# Mutating a minibinder against GAU_1918

The target is the UPF0102 protein GAU_1918 from Gemmatimonadota.

Target sequence: MTRARQELGLLGERIAARWLIREGWQLVAHRFRHGHRDIDLIMQREQEVAFVEVKARRGEAFGSPVEAVHARKRRELVRSAKVWVDRHGTEGLEYRFDVLGILIDGQNVRVRHIEGAFQLS

Starting binder sequence: MRRDDDDEEITIPAIVVRFFFRFIKDEEELDKALDKLFEAARRVSQKEINRAFEKAKRSEKNPEEVIEKLEEALERLARRR

This is the structural model for those sequences.
Amino acid sequence: MTRARQELGLLGERIAARWLIREGWQLVAHRFRHGHRDIDLIMQREQEVAFVEVKARRGEAFGSPVEAVHARKRRELVRSAKVWVDRHGTEGLEYRFDVLGILIDGQNVRVRHIEGAFQLS
Amino acid sequence: MRRDDDDEEITIPAIVVRFFFRFIKDEEELDKALDKLFEAARRVSQKEINRAFEKAKRSEKNPEEVIEKLEEALERLARRR
């Protein structure tokens, strides 16, 4: 069960990364860690840097992906993103947070991209 | 005018995704296969992709040959106008 849940997460993250790459993004980091917190994907397209949360689910329908990233998770993501910016950021970069929903319903995999789901500050 | 592109949703066959994930062990090869699947899904429905997969399964016995044949079909589907 725990292995199956880990495999779903990795599958979802890989699918999300390839989808974003097809849209012109480059993968900068996968599972960027600081302490016990991580950011699923960090993507860059020109001067834009997106911190991406991947929500992979099994079932018949998405819940709202934005609602699935509740306030505590948002705060954790912002803290981790600020560490990344402090270490790797350069003047001129623009930062945003995105959500990638991956729903696997037995027959299909559906991918939904929510751009700019919330702000760095 | 680009609202659909910004919140775009695509549908791909789960059975194909699981097949790739199960039988393509090299990360670079898996990435290339997924790219081909996404490119085909931009041009054709998941039903056409499923048909190509079923045809490949009927034509080949082992997973590597099925993958190779499916990838060729996906490339052709993606290049259609």

All structures and binding effects described here are computed predictions, not measurements.

## Trial 1: E27D + D31E + R42I

These mutations in the binder's second helix shorten one acidic side chain, lengthen another and replace an arginine with isoleucine. The starting design cannot be placed reliably on the target, so its contacts are unknown. Once the mutations are introduced, the predicted interaction weakens. The variant cannot be placed either, leaving the loss unexplained, and it is dropped.

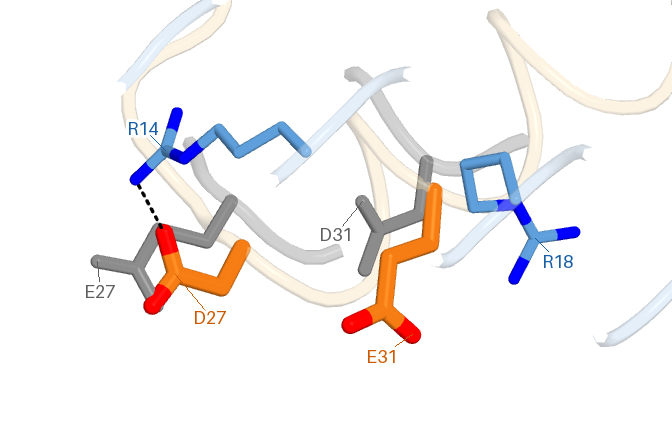
Binder D31E and E27D near target R14 and R18, with old side chains gray, new ones orange and target residues blue. In every panel, a dashed line is a polar contact in that particular model; the text counts only contacts that most of the models share.

## Trial 2: A14S + E27Y

Binder A14, in the first helix, gains a hydroxyl, while E27 becomes aromatic. Neither has known partners. With A14S + E27Y, the binder is expected to bind less tightly. No dependable binding geometry emerges to show which mutation is responsible, and the starting design stays.

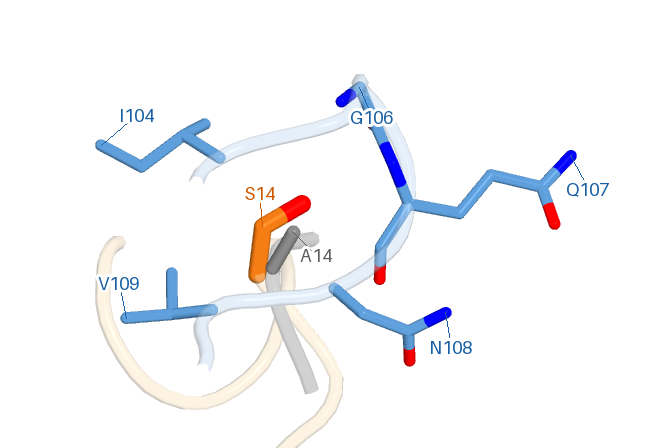
Binder A14S beside target I104, G106, Q107, N108 and V109.

## Trial 3: R42K + Q46E

Binder position 42 keeps its positive charge, and Q46, in the third helix, becomes acidic. According to the model, the pair likely has little effect on binding. The variant does settle into a defined position, with K42 grazing target R22 and E23, and E46 resting against target N108. These contacts apparently add little, and neither mutation is kept.

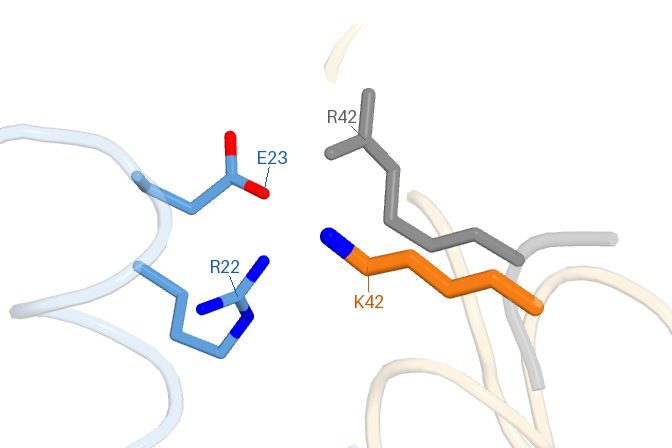
Binder R42K beside target R22 and E23.

## Trial 4: A14R

The binder's small A14, whose surroundings are unknown, becomes a long, positively charged arginine. Swap in A14R and the binder is predicted to bind much like the best design so far.

The arginine lies against target I104, Q107, N108 and V109, and its backbone hydrogen-bonds to that of Q107. It also approaches target R58, where repulsion between like charges may offset the packing. The starting design remains in place.

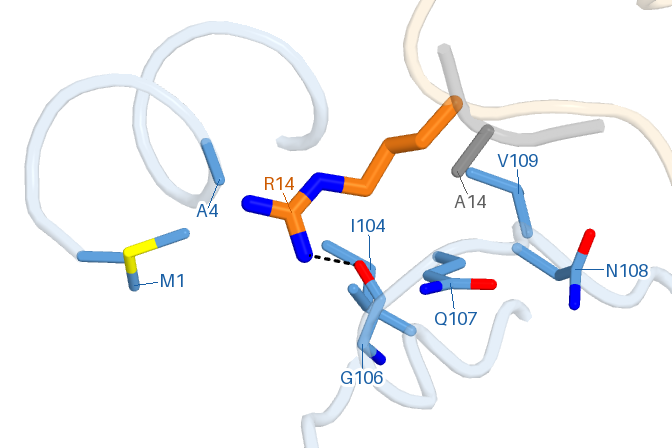
Binder A14R among target residues including I104, Q107, N108 and V109.

## Trial 5: E27F

Binder E27, still without assigned partners, exchanges its carboxylate for a hydrophobic ring. Relative to the best design so far, the computed outcome is a loss, and the mutation is discarded. The negative charge may be useful here, but the complex is too uncertain to confirm this.

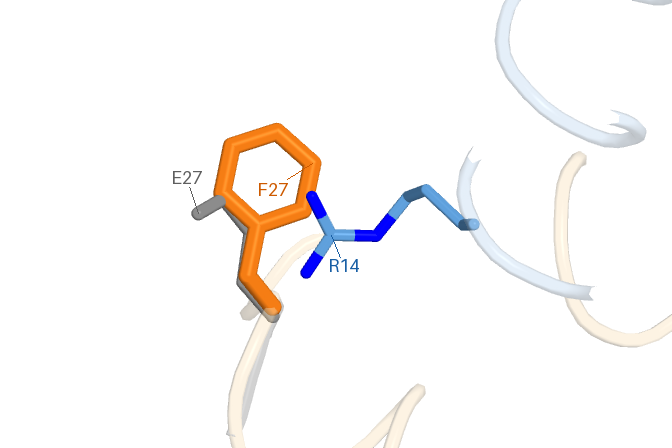
Binder E27F beside target R14.

## Trial 6: F21R + E27R + F38G

The binder loses a phenylalanine from each of its first two helices, and the charge at position 27 is reversed. Once these mutations are made, the modelled interaction weakens. Removing hydrophobic surface and putting flexible glycine in a helix are both plausible costs, though no trustworthy complex supports either explanation. None of the three is retained.

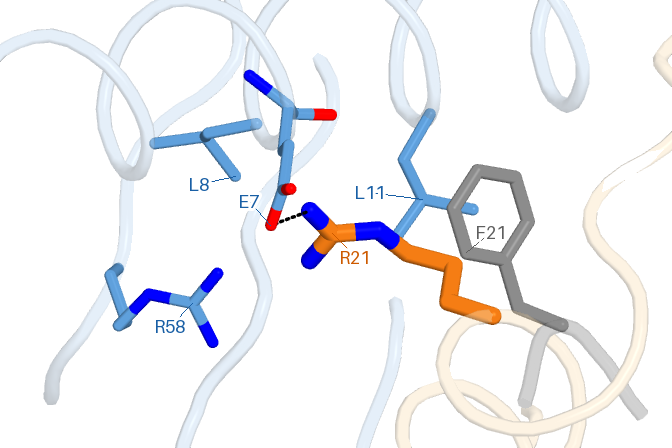
Binder F21R near target E7, L8, L11 and R58.

## Trial 7: I12R

Hydrophobic I12, in the binder's strand, becomes a charged residue. With I12R, binding is expected to be less tight. Neither version has a reliable placement, so contacts cannot explain the result. Isoleucine stays.

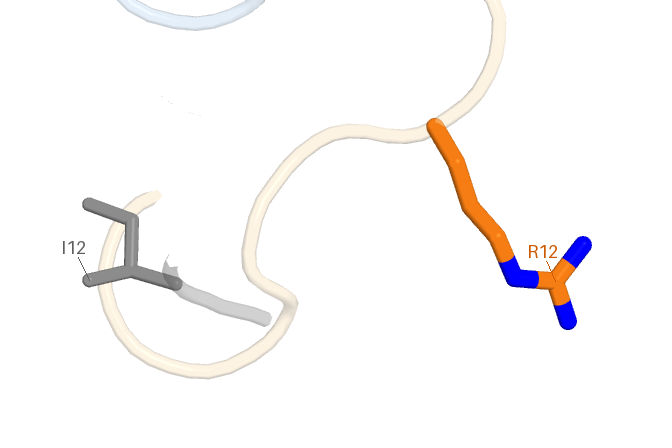
Binder I12R, with the old binder laid onto the new pose and no target residue close enough to draw.

## Trial 8: A14R + R42L

Arginine again replaces binder A14, this time with leucine replacing R42. The original partners of both are unknown. The model suggests that this pair likely enhances binding, and it becomes the best design so far.

Binder R14 repeats its packing against target I104 and Q107 through V109, along with its backbone bond to Q107. It now also hydrogen-bonds to the backbone of target G106, without the close approach to R58. Binder L42 brushes target W19 and R22. Since A14R alone is neutral, R42L appears to tip the balance, perhaps by removing a positive charge near target R22.

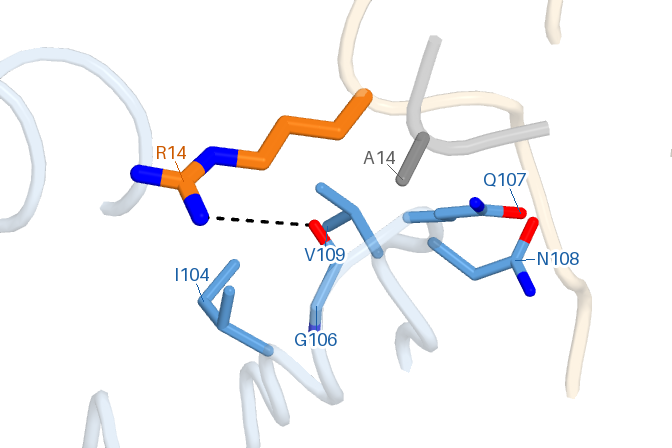
Binder A14R with target I104, G106, Q107, N108 and V109.

## Trial 9: L30W + F38W

Two tryptophans enter the binder's second helix, where L30 leans on target R14 and F38 nestles among target I15, R18, W19 and R22. Swap them in and the result is a far weaker predicted binder, which is set aside. It no longer has a well-defined position on the target. One or both indole rings may be too bulky for this closely packed face.

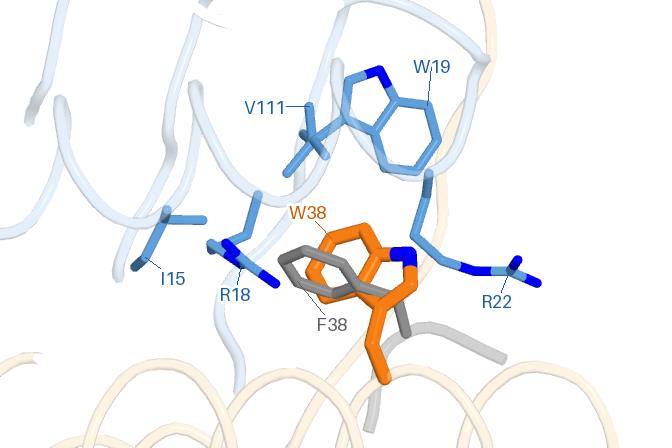
Binder F38W among target I15, R18, W19, R22 and V111.

## Trial 10: E27P

Binder E27, which lies against target R14, becomes proline. Compared with the best design so far, the predicted outcome is a loss, and glutamate stays. The binding geometry becomes uncertain. Proline removes a negative charge near the arginine and restricts the backbone, either of which could matter in this sequence.

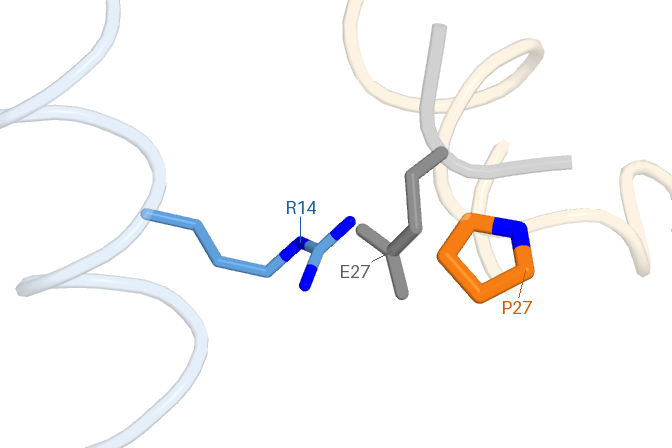
Binder E27P beside target R14.

## Trial 11: I12N + F38G

Binder I12 touches target V109 and pairs with its backbone, while F38 covers target I15, R18, W19 and R22. Once asparagine and glycine replace them, the computed interaction weakens sharply, and the pair is rejected.

No reliable complex remains. Both mutations strip hydrophobic surface from the interface, and glycine may also loosen the helix, but their shares of the loss cannot be separated.

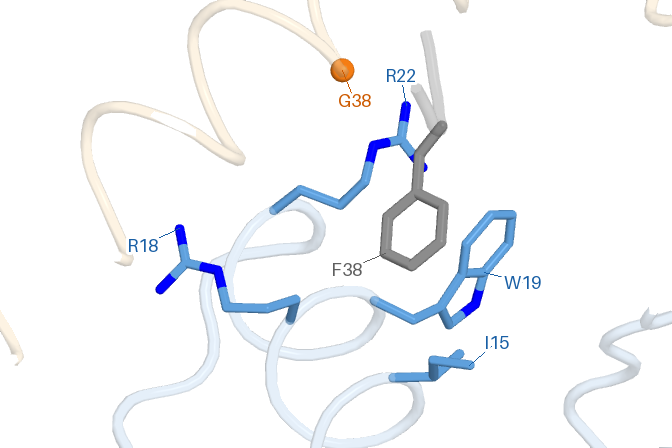
Binder F38G, laid onto the earlier design's pose, with target I15, R18, W19 and R22.

## Trial 12: L30I + D35E

These conservative mutations affect binder L30, which rests on target R14, and D35, which forms a salt bridge with target R18. With both, the binder is expected to bind about as tightly as before.

Binder I30 only skims the target's R14, E35 has no lasting partner, and V17 loses contact with target L11. The lost interactions seem dispensable here, or are compensated in ways the contacts do not reveal. The pair is not adopted.

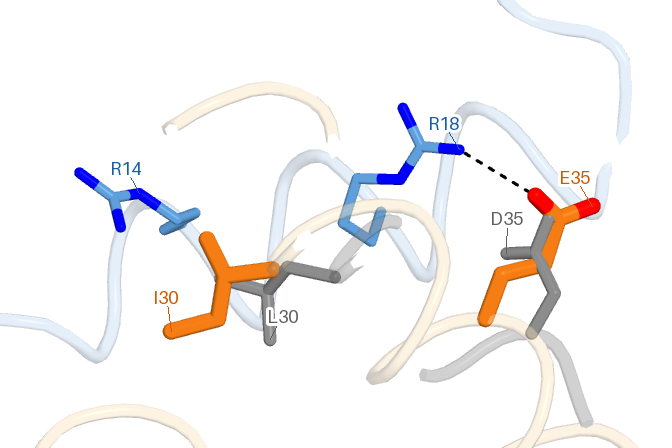
Binder D35E and L30I near target R14 and R18.

## Trial 13: I24A

Binder I24, a loop residue with no persistent target contact, shrinks to alanine. From what the model says, I24A likely improves binding, and it is carried forward.

Alanine does not engage the target either, but binder L42 now sits more firmly against target W19. The effect is presumably indirect, perhaps because a smaller loop residue lets the helices settle differently.

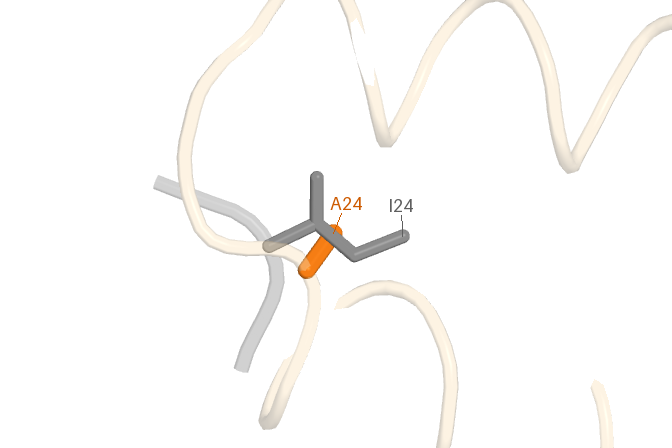
Binder I24A, with no target residue near enough to draw.

## Trial 14: E9Q + I12L + Q46L

Binder E9, in a loop, contacts target F62. Binder I12 lies along target V109, and Q46 just reaches target N108. Swap in all three mutations and the binder comes out stronger in the prediction, becoming the best design so far.

Binder Q9 now meets target W19, R112 and H113, bonding through its backbone to V111 and through its side chain to the backbone of H113. Binder L12 keeps the backbone bond to target V109 but loses the packing, and L46 remains peripheral. Binder E8 and V17 gain contacts with target R110 and V109, respectively, while E27 loses a backbone hydrogen bond to target R14 and F38 leaves target I15. The new bonds at position 9 offer a plausible explanation, although E9Q is not tested alone.

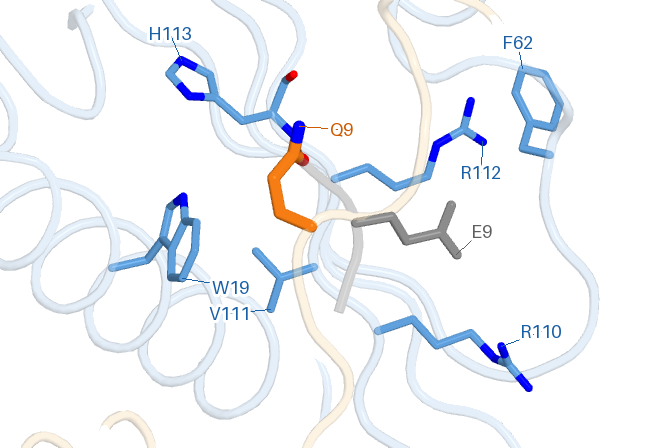
Binder E9Q with target W19, F62 and R110 through H113.

## Trial 15: Q9Y + D31W

Aromatic rings replace binder Q9, which bonds to target V111 and H113, and binder D31, which forms salt bridges with target R14 and R18. The predicted effect is strongly unfavorable for binding, and both mutations are dropped.

The variant has no dependable placement. Tryptophan cannot balance the two arginines' charges, and tyrosine may fit poorly along the target strand, so either could contribute.

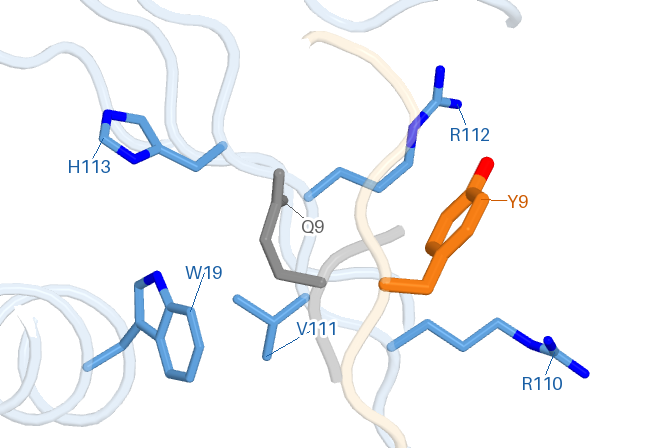
Binder Q9Y, laid onto the earlier design's pose, with target W19 and R110 through H113.

## Trial 16: R18L + L42Y

The binder's R18, in its first helix, has no stable target partner, and its L42 lightly touches target W19 and R22. Against the best design so far, the computed outcome of replacing both is a gain, and the pair is kept.

Binder Y42 hydrogen-bonds to target W19 and E23 and lies against R22, while binder L18 grazes target L11. Binder L34 and F38 gain packing against target I15. Meanwhile, binder Q9 gives up its contact with target W19 and its bond to V111, and binder E8 trades target R110 for the like-charged E23. Tyrosine's reach and hydroxyl seem well suited to this partly polar site, though removing a positive charge near an arginine-rich target may also help.

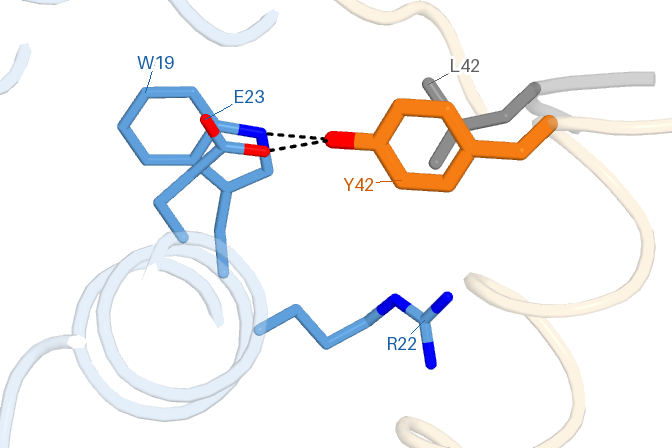
Binder L42Y beside target W19, R22 and E23.

## Trial 17: E8G

Binder loop residue E8 touches target W19 and pairs with the backbone of H113, but sits near the negative charge of target E23. Once glycine is introduced, the predicted interaction is essentially unchanged.

Binder G8 only brushes target V111, while T11 gains contact with target R110. Relief of repulsion may balance the lost interactions. Glutamate is retained.

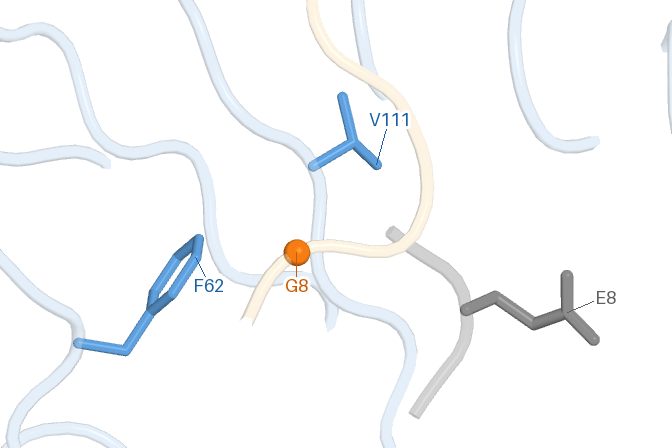
Binder E8G near target F62 and V111, with the old binder laid onto the new pose.

## Trial 18: E27P + F38I

Binder E27 now forms a salt bridge with target R14, and F38 contacts target I15, R18, W19 and R22. With E27P + F38I, the binder is expected to bind more tightly, and both mutations are kept.

Binder P27 makes only glancing contact with target R14, and I38 retains all of phenylalanine's partners except I15. These reduced contacts do not explain the gain. Isoleucine may fit more comfortably, but the binder has changed since E27P was unfavorable in trial 10, so neither mutation can take sole credit.

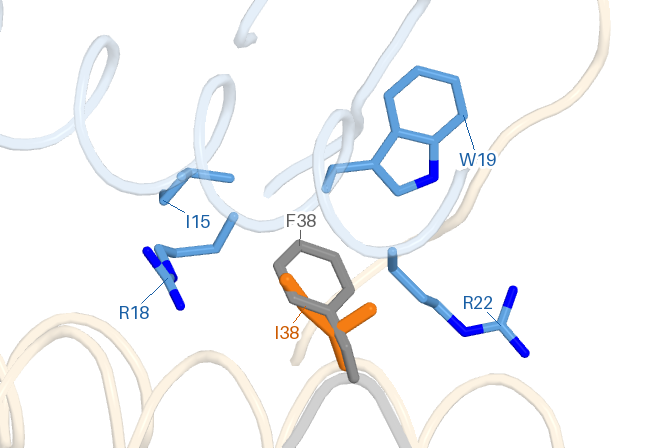
Binder F38I among target I15, R18, W19 and R22.

## The resulting design and the target's preferences

The best design overall comes from trial 18 and is predicted to bind far better than the start, with a confidently modelled interface. It carries E9Q + I12L + A14R + R18L + I24A + E27P + F38I + R42Y + Q46L.

Final binder sequence: MRRDDDDEQITLPRIVVLFFFRFAKDPEELDKALDKLIEAAYRVSLKEINRAFEKAKRSEKNPEEVIEKLEEALERLARRR

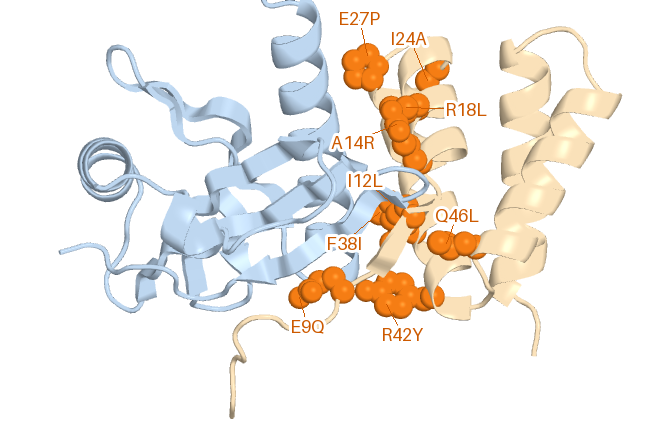
The final complex, with the target pale blue, the binder pale orange and side chains that differ from the start as orange spheres.

Along the target strand from N108 to H113, the predictions favor backbone pairing, supplied by binder I10 and L12 opposite target V111 and V109. On either side, they favor a neutral, polar glutamine at binder position 9 and an arginine at 14 that reaches the target loop at G106 and Q107.

Along the target helix, they favor hydrophobic packing bordered by acidic residues. Binder V17 and F21 cover target L11, while binder L30, L34 and I38 follow the surface from target R14 to R22. Binder D31, D35 and E39 pair with the target arginines R14, R18 and R22, although the D35 bridge appears expendable. At binder position 42, the favored residue is an uncharged tyrosine that can both pack and hydrogen-bond.

The predictions argue against arginine at binder position 12. The largest losses accompany tryptophans at 30 and 38, asparagine at 12 with glycine at 38, and aromatic residues at 9 and 31, each tested only as a pair. Position 27 calls for caution, since proline there is favored only alongside other changes.